# A nanobody against the strands and loops of GpJ

An arginine projects from a strand of the baseplate assembly protein GpJ, from Pseudomonadota, offering a binder both a positive charge and a long side chain to lie against. Here it faces CDR2 of a nanobody. All structures and binding outcomes below are computed predictions, and none is measured.

Target sequence: MVENALNSENVRPVADRLTVRSAEIIPYRVEATIFLYPGPEAEPVMAAAKASLQKYIASQTRLGRDIRRSAIFAALHVEGVQRVELASPLADVVLNKTQAASCTQWSVTNGGTDE

Starting nanobody: EVQLVESGGGVVQPGGSLRLSCAASGFLISLNNMYWYRQAAGIERELIASIFNDGSTEYVKSVKGRFTISRDNSENTMYLQMNSLRAEDTGLYYCAKKKENPGGGPHGSRDALYYWGQGTLVTVSS

The two are predicted to dock like this:
């Protein structure tokens, strides 16, 4: 018996042992391009941006944790980044307390330098 | 050589429907993420819909529920079904594919990272 609503910590509304609801997993991806200020080599800046994004993704694997485009922009905007363009997700991933987001893939592209 | 050719644009009344096509050559749509952008006069191109290599899709809020992106891998063609059209949907519609290894350089530009078609014009007017 599958129920639509999920509650990860409070099992049991049915008078028996079996109504543990699983979290619904909502997949998303991150596809971004970052533009760098002119200056030193891009590799350390790209690595820092990717590491920061991975940290954000990991922190958002809990129930009810939305994926916000604004938070992704903030994560990628490490020192040396001039601007960020985000091609995915195209909308915030808004979750209820029985849903969790799962990032199925991510990419960060160096778009070149810009003032 | 990568080429993208859009077709299917035209003039429709508000509430009408159109289906756009993007015929691709030089690569397989099934192995690539593909995008629809639109450009209203005086505005930069905006990404409105995506279909990813695994077949999943995304839409901006302003078109979600009204537009449907799809593809026919045997024809190597992507489509955009546009329903319930509004005046604000008027613009030039482009299909796009991101370049494999877009080189960064001075004066970086999002548009330089993609291959584009010529665009197909959609006009929604009474």
């Amino acid at each position: 018996m599958v129920e639509n609503a999920l509650n990860s910590e409070n099992v049991r509304p049915v008078a028996d042992r079996l109504t543990v609801r699983s979290a619904e997993i909502i997949p998303y991806r991150v596809e971004a391009t970052i533009f760098l200020y002119p200056g030193p080599e891009a590799e350390p800046v790209m690595a820092a941006a990717k590491a920061s994004l991975q940290k954000y993704i990991a922190s958002q694997t809990r129930l009810g944790r939305d994926i916000r485009r604004s938070a992704i922009f903030a994560a990628l905007h490490v020192e040396g980044v001039q601007r960020v363009e985000l091609a995915s997700p195209l909308a915030d991933v808004v979750l209820n307390k029985t849903q969790a987001a799962s990032c199925t893939q991510w990419s960060v592209t160096n778009g070149g330098t810009d003032e | 050589e990568v080429q993208l050719v859009e077709s299917g644009g035209g003039v429709v009344q508000p509430g009408g429907s159109l289906r756009l096509s993007c015929a691709a050559s030089g690569f397989l749509i099934s192995l690539n993420n593909m995008y629809w952008y639109r450009q209203a006069a005086g505005i930069e191109r905006e990404l409105i819909a995506s279909i990813f290599n695994d077949g999943s899709t995304e839409y901006v809020k302003s078109v979600k529920g009204r537009f449907t992106i799809s593809r026919d891998n045997s024809e190597n063609t992507m489509y955009l079904q546009m329903n319930s059209l509004r005046a604000e949907d008027t613009g030039l519609y482009y299909c796009a594919k991101k370049k494999e290894n877009p080189g960064g350089g001075p004066h970086g530009s999002r548009d330089a990272l993609y291959y584009w078609g010529q665009g197909t014009l959609v006009t929604v007017s009474s």

Numbering is sequential along each chain, without an antibody scheme. At the start, this arginine, target Arg29, meets binder Phe52, Asp54 and Ser56. Target Glu31 pairs with binder Tyr35 and Lys98, and the CDR3 backbone hydrogen-bonds to target Thr113. Each step modifies the best design so far, called the reference, and is compared with it.

## CDR2 and the glycine-rich stretch of CDR3

Step 1 changes binder Ser56 to Tyr in CDR2, and the design is predicted to bind better. Serine hydrogen-bonds to target Arg29, whereas tyrosine lies against it, probably giving the long side chain a broader surface to rest on. Tyr56 enters the reference.

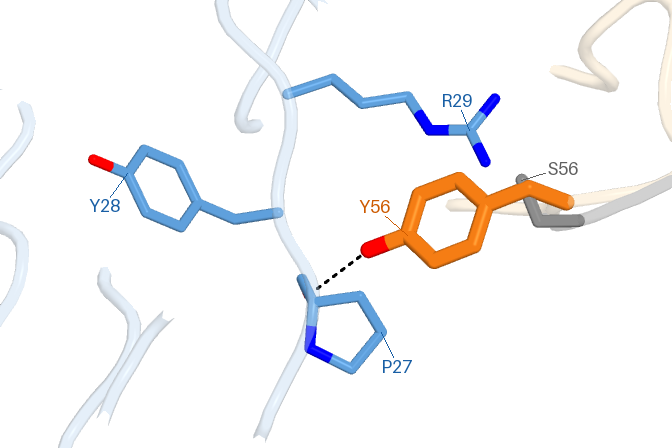
Ser56 to Tyr beside target Pro27, Tyr28 and Arg29, with the old side chain gray, the new one orange and target residues blue. These views use one predicted model apiece and draw its polar contacts as dashes; the text goes by what most predictions agree on, which may be fewer bonds.

In step 2, Gly104 to Phe in CDR3 worsens predicted binding and is dropped. The glycine grazes target Asn110, Gly112 and Thr113, while the ring finds no lasting partner. Binder Gly105 and His107 lose their backbone bonds to target Thr113, suggesting that the substitution reshapes the loop.

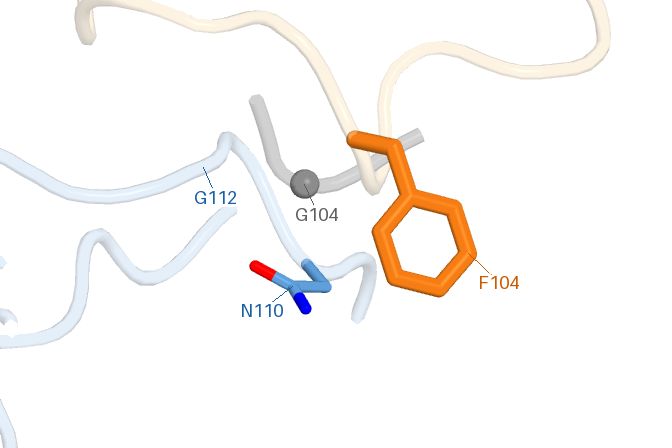
Gly104 to Phe near target Asn110 and Gly112.

Step 3 combines Gly108 to Phe and Arg110 to Tyr in CDR3, and is predicted to bind far worse. Phe108 leans on target Arg83 and Asp114 but lacks the glycine's backbone bonds to Arg83 and Thr113. Binder Gly105 and His107 also lose their bonds to Thr113, while position 110 stays peripheral. The lost backbone pairing is a likely cause, although neither substitution is isolated. Both are discarded.

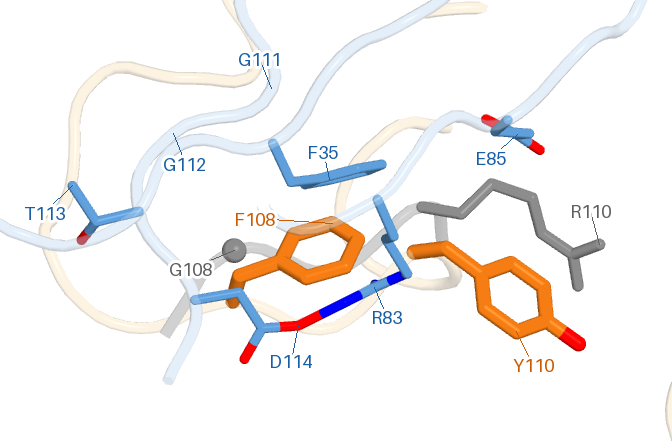
Gly108 to Phe and Arg110 to Tyr, with target residues including Arg83, Glu85, Thr113 and Asp114.

With Glu58 to Asp in CDR2, step 4 is predicted to bind better. Either acid hydrogen-bonds to target Ser88 and the Leu90 backbone, and rests against Pro89 and Leu90. The gains lie nearby: binder Ser50 bonds to the target Ala87 backbone, and binder Phe52 meets target Ser88 and Gln105. The shorter side chain may let CDR2 settle closer. Asp58 joins Tyr56 in the reference.

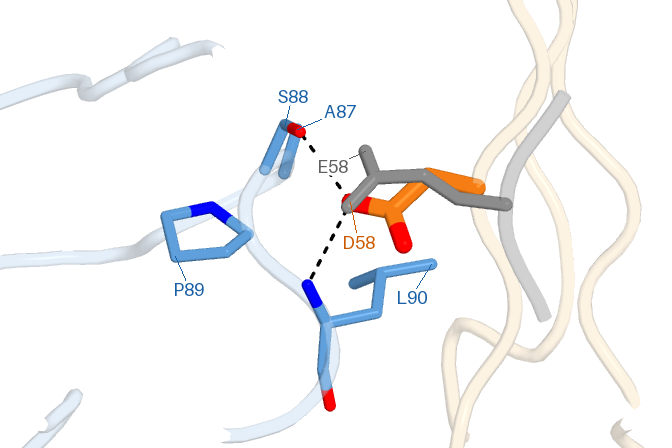
Glu58 to Asp beside target Ala87, Ser88, Pro89 and Leu90.

Step 5, Gly103 to Ala in CDR3, leaves predicted binding about the same. Faint contacts with target Asn110, Gly111 and Gly112 fade, and binder Lys98 gains a hydrogen bond to target Thr109. A methyl group appears tolerable here, but the reference keeps glycine.

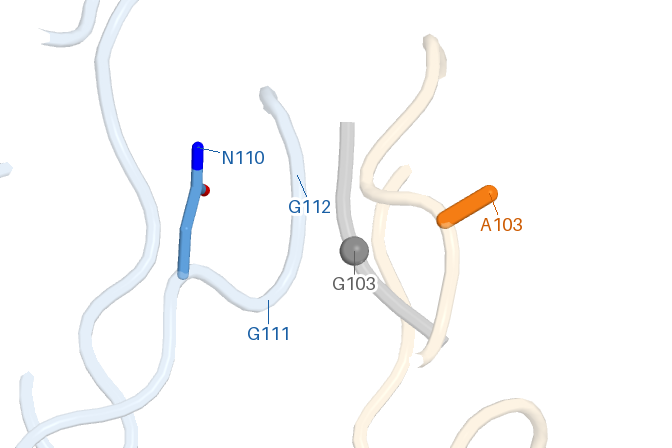
Gly103 to Ala near target Asn110, Gly111 and Gly112.

## The target's Arg29 strand and Thr113 loop

Step 6 pairs Tyr56 to Gly in CDR2 with Gly105 to Leu in CDR3, and predicted binding is far worse. Removing the ring gives up packing against target Tyr28 and Arg29, and Leu105 lacks the glycine's backbone bond to target Thr113. The contacts of binder Ser50 with target Ala87 and binder Phe52 with target Gln105 also disappear. This step alone cannot apportion the loss, and the reference stands.

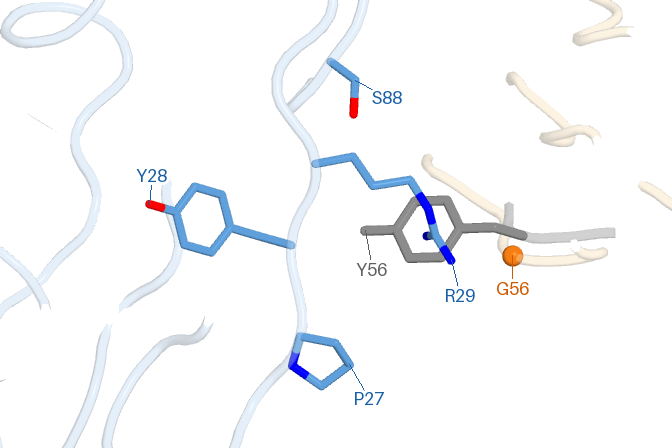
Tyr56 to Gly with target Pro27, Tyr28, Arg29 and Ser88.

In step 7, Gly104 to Ser and His107 to Arg, both in CDR3, give a design predicted to bind worse. Position 104 remains marginal. Arg107 only brushes target Asp114 and lacks the histidine's backbone bond to Thr113, while binder Phe52 leaves target Gln105. Either substitution could disturb the loop, and neither is kept.

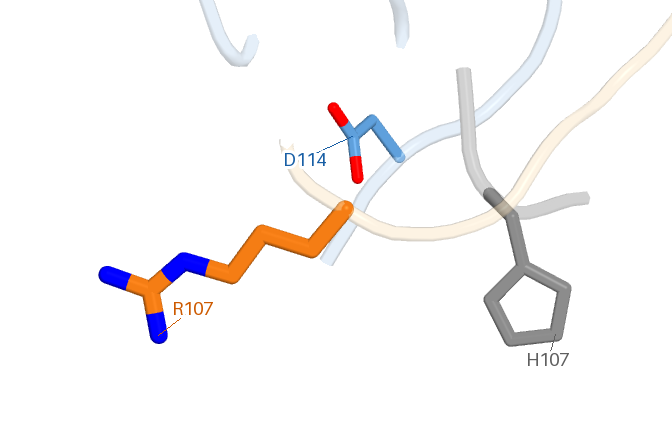
His107 to Arg near target Asp114, with the old binder laid onto the new pose.

Step 8 changes Tyr56 to Thr in CDR2 and Pro106 to Lys in CDR3, and is predicted to bind far worse. Threonine scarcely reaches target Arg29, and lysine, like proline, only skims target Thr113. Binder His107 loses its bond to Thr113, perhaps because proline helps hold the loop's shape. A new hydrogen bond from binder Asn33 to target Glu31 does not compensate, and the pair is dropped.

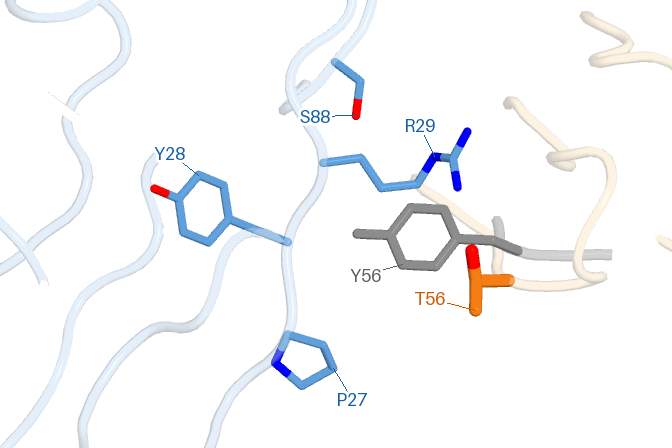
Tyr56 to Thr with target Pro27, Tyr28, Arg29 and Ser88.

Gly108 to Glu in CDR3, alone in step 9, makes predicted binding far worse. Glutamate lies at the fringe of target Arg83 and Asp114 without forming a salt bridge. The backbone bonds of binder residues 105, 107 and 108 vanish, as in step 3. Because an acid and an aromatic ring accompany the same loss, this position probably needs glycine's small size or backbone freedom. Gly108 stays.

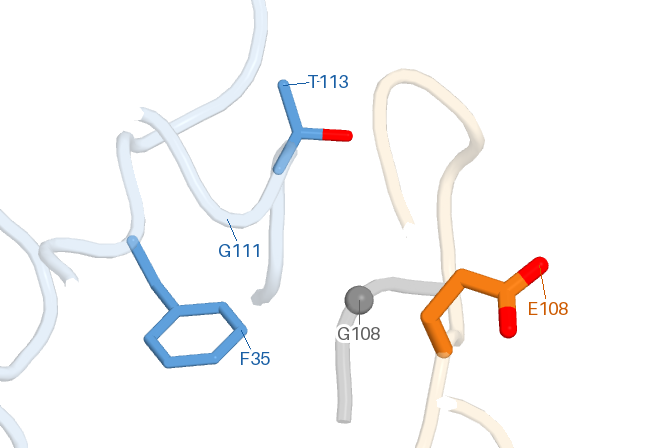
Gly108 to Glu with target Phe35, Gly111 and Thr113.

Step 10, Tyr56 to Arg in CDR2, is also predicted to bind far worse. The arginine rests on target Pro27 instead of Tyr28 and Arg29, possibly repelled by the latter's charge. Binder Ser50 and Phe52 lose their contacts with target Ala87 and Gln105, respectively. Added contacts from binder Lys98 and Arg110 do not offset this, and tyrosine is retained.

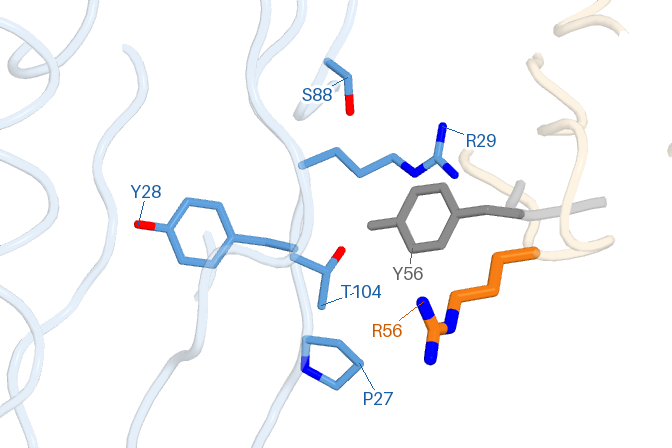
Tyr56 to Arg with target Pro27, Tyr28, Arg29, Ser88 and Thr104.

## The strand face around target Glu31 and its neighboring loops

Step 11 introduces Asn33 to Arg in CDR1 and Phe52 to Ser in CDR2, with far worse predicted binding. Where asparagine hardly reaches target Glu31, Arg33 forms a salt bridge, but it also brings positive charge close to target Arg29. Serine gives up the ring's packing against target Arg29, Ser88 and Gln105. Repulsion and lost packing may both contribute, and neither substitution is kept.

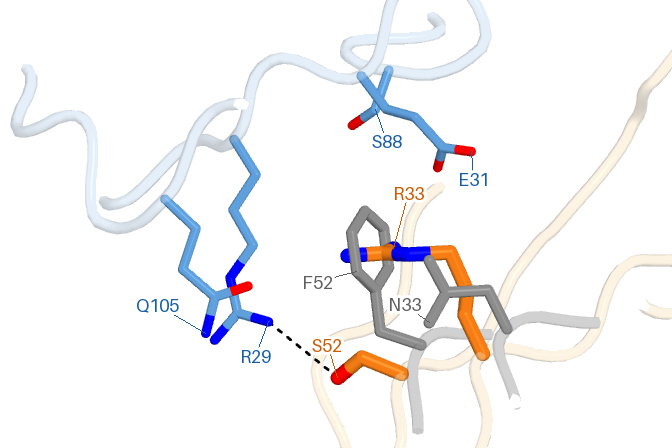
Phe52 to Ser and Asn33 to Arg with target Arg29, Glu31, Ser88 and Gln105.

In step 12, Tyr35 to Arg in CDR1 and Phe52 to Val in CDR2 yield a design predicted to bind far worse. Arg35 replaces tyrosine's hydrogen bond and packing at target Glu31 with a salt bridge, but binder Lys98 loses its own bridge to that acid. Valine keeps only a glancing contact with target Arg29. The pair seems to exchange one charge partner for another while losing packing, and it is discarded.

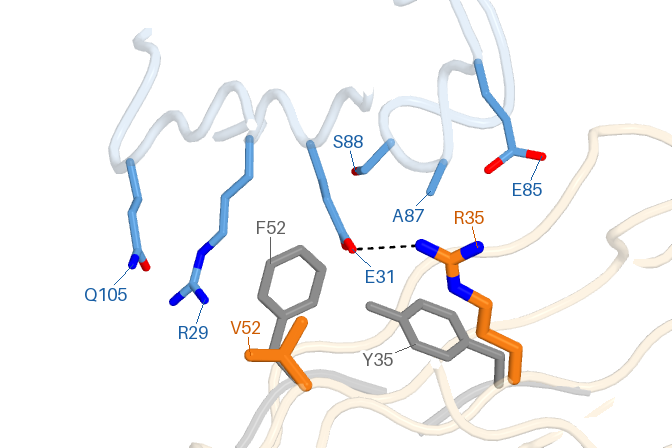
Phe52 to Val and Tyr35 to Arg, with target residues including Arg29, Glu31, Ser88 and Gln105.

Step 13 makes the CDR2 substitution Tyr56 to Gly alone and is predicted to bind worse. Packing against target Tyr28 and Arg29 disappears, as do the neighboring contacts with target Ala87 and Gln105. The decline is smaller than in step 6, suggesting that Gly105 to Leu adds a cost there. The reference is unchanged.

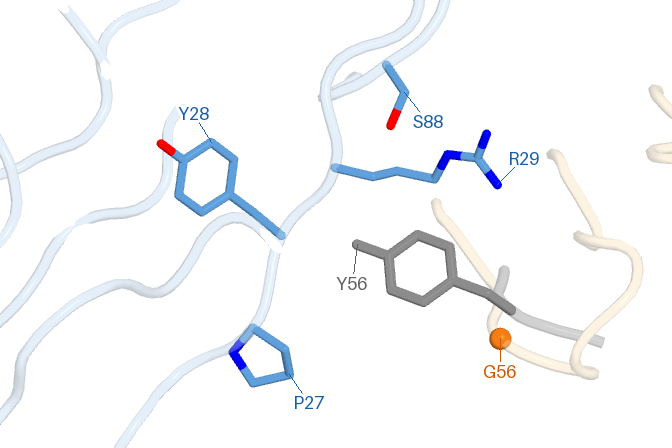
Tyr56 to Gly beside target Pro27, Tyr28, Arg29 and Ser88.

After Leu113 to Asn in CDR3, step 14 shows essentially unchanged predicted binding. Leucine touches target Thr33, Phe35 and Gly111, whereas asparagine keeps only Gly111 and hydrogen-bonds to its backbone. Binder Asn33 and Arg110 gain contacts with target Glu31 and Glu85, respectively. Gains and losses appear to balance, and leucine stays.

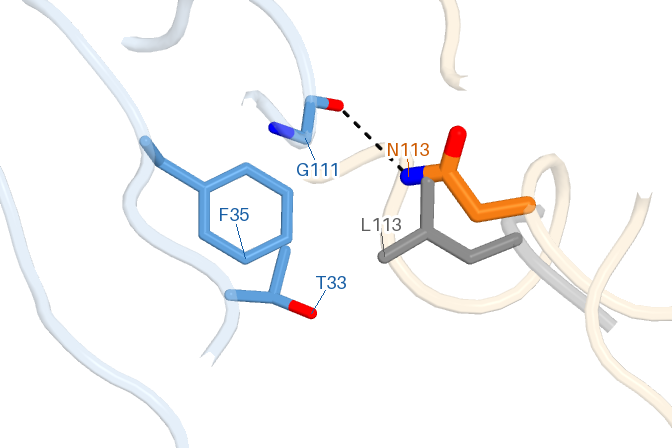
Leu113 to Asn with target Thr33, Phe35 and Gly111.

Step 15 combines Leu28 to Thr in CDR1 with Ser50 to Leu in CDR2, and is predicted to bind better. Binder position 28 has no stable target contact in either form. Leu50 trades serine's bond to the target Ala87 backbone for hydrophobic contact with Leu90. Binder Tyr56 gains packing and a hydrogen bond at target Pro27, and binder Asn33 bonds to target Glu31. Leu50 is the more direct explanation, but its effect is not isolated. Both substitutions are carried forward.

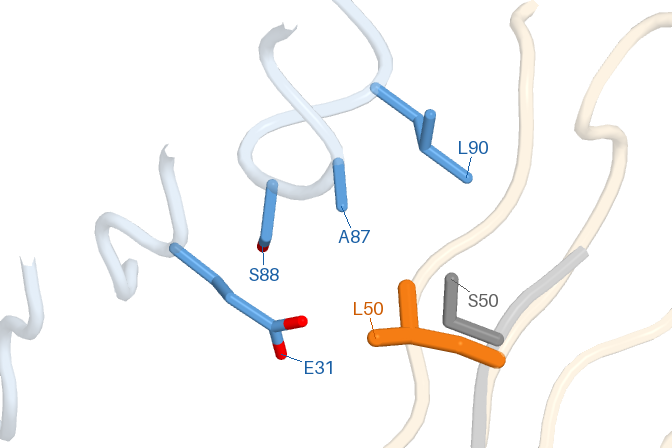
Ser50 to Leu with target Glu31, Ala87, Ser88 and Leu90.

## The whole interface

The best design carries Leu28 to Thr, Ser50 to Leu, Ser56 to Tyr and Glu58 to Asp. It is predicted to bind far better than the starting nanobody, and its interface is modeled with confidence.

Final nanobody: EVQLVESGGGVVQPGGSLRLSCAASGFTISLNNMYWYRQAAGIERELIALIFNDGYTDYVKSVKGRFTISRDNSENTMYLQMNSLRAEDTGLYYCAKKKENPGGGPHGSRDALYYWGQGTLVTVSS

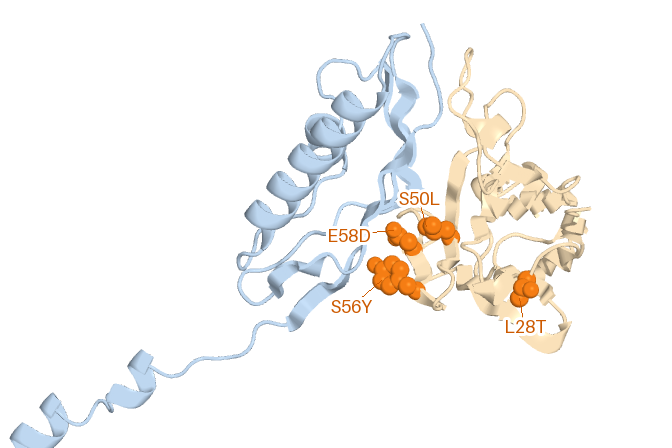
The final complex, with the target pale blue, the binder pale orange and side chains that differ from the start as orange spheres.

Around target Arg29, the predictions favor aromatic side chains beside the salt bridge from binder Asp54. Tyrosine at binder position 56 outperforms serine, glycine and arginine. Phenylalanine at 52 also appears valuable, although it is replaced only in paired substitutions. At target Ser88 to Leu90, the models favor a short acid at binder position 58 and nonpolar contact from Leu47, Val60 and probably Leu50. Target Glu31 is served by binder Asn33, Tyr35 and Lys98, and an extra arginine there does not rescue designs lacking Phe52.

Along the target's Thr113 loop, the predictions favor intact backbone pairing through binder Gly105, His107 and Gly108, with the clearest case for glycine at 108. Binder positions 103 and 113 tolerate the substitutions tried. The changes to avoid, by these predictions, are bulky replacements for binder glycines 104, 105 and 108, loss of the CDR2 rings, and positive charge close to target Arg29.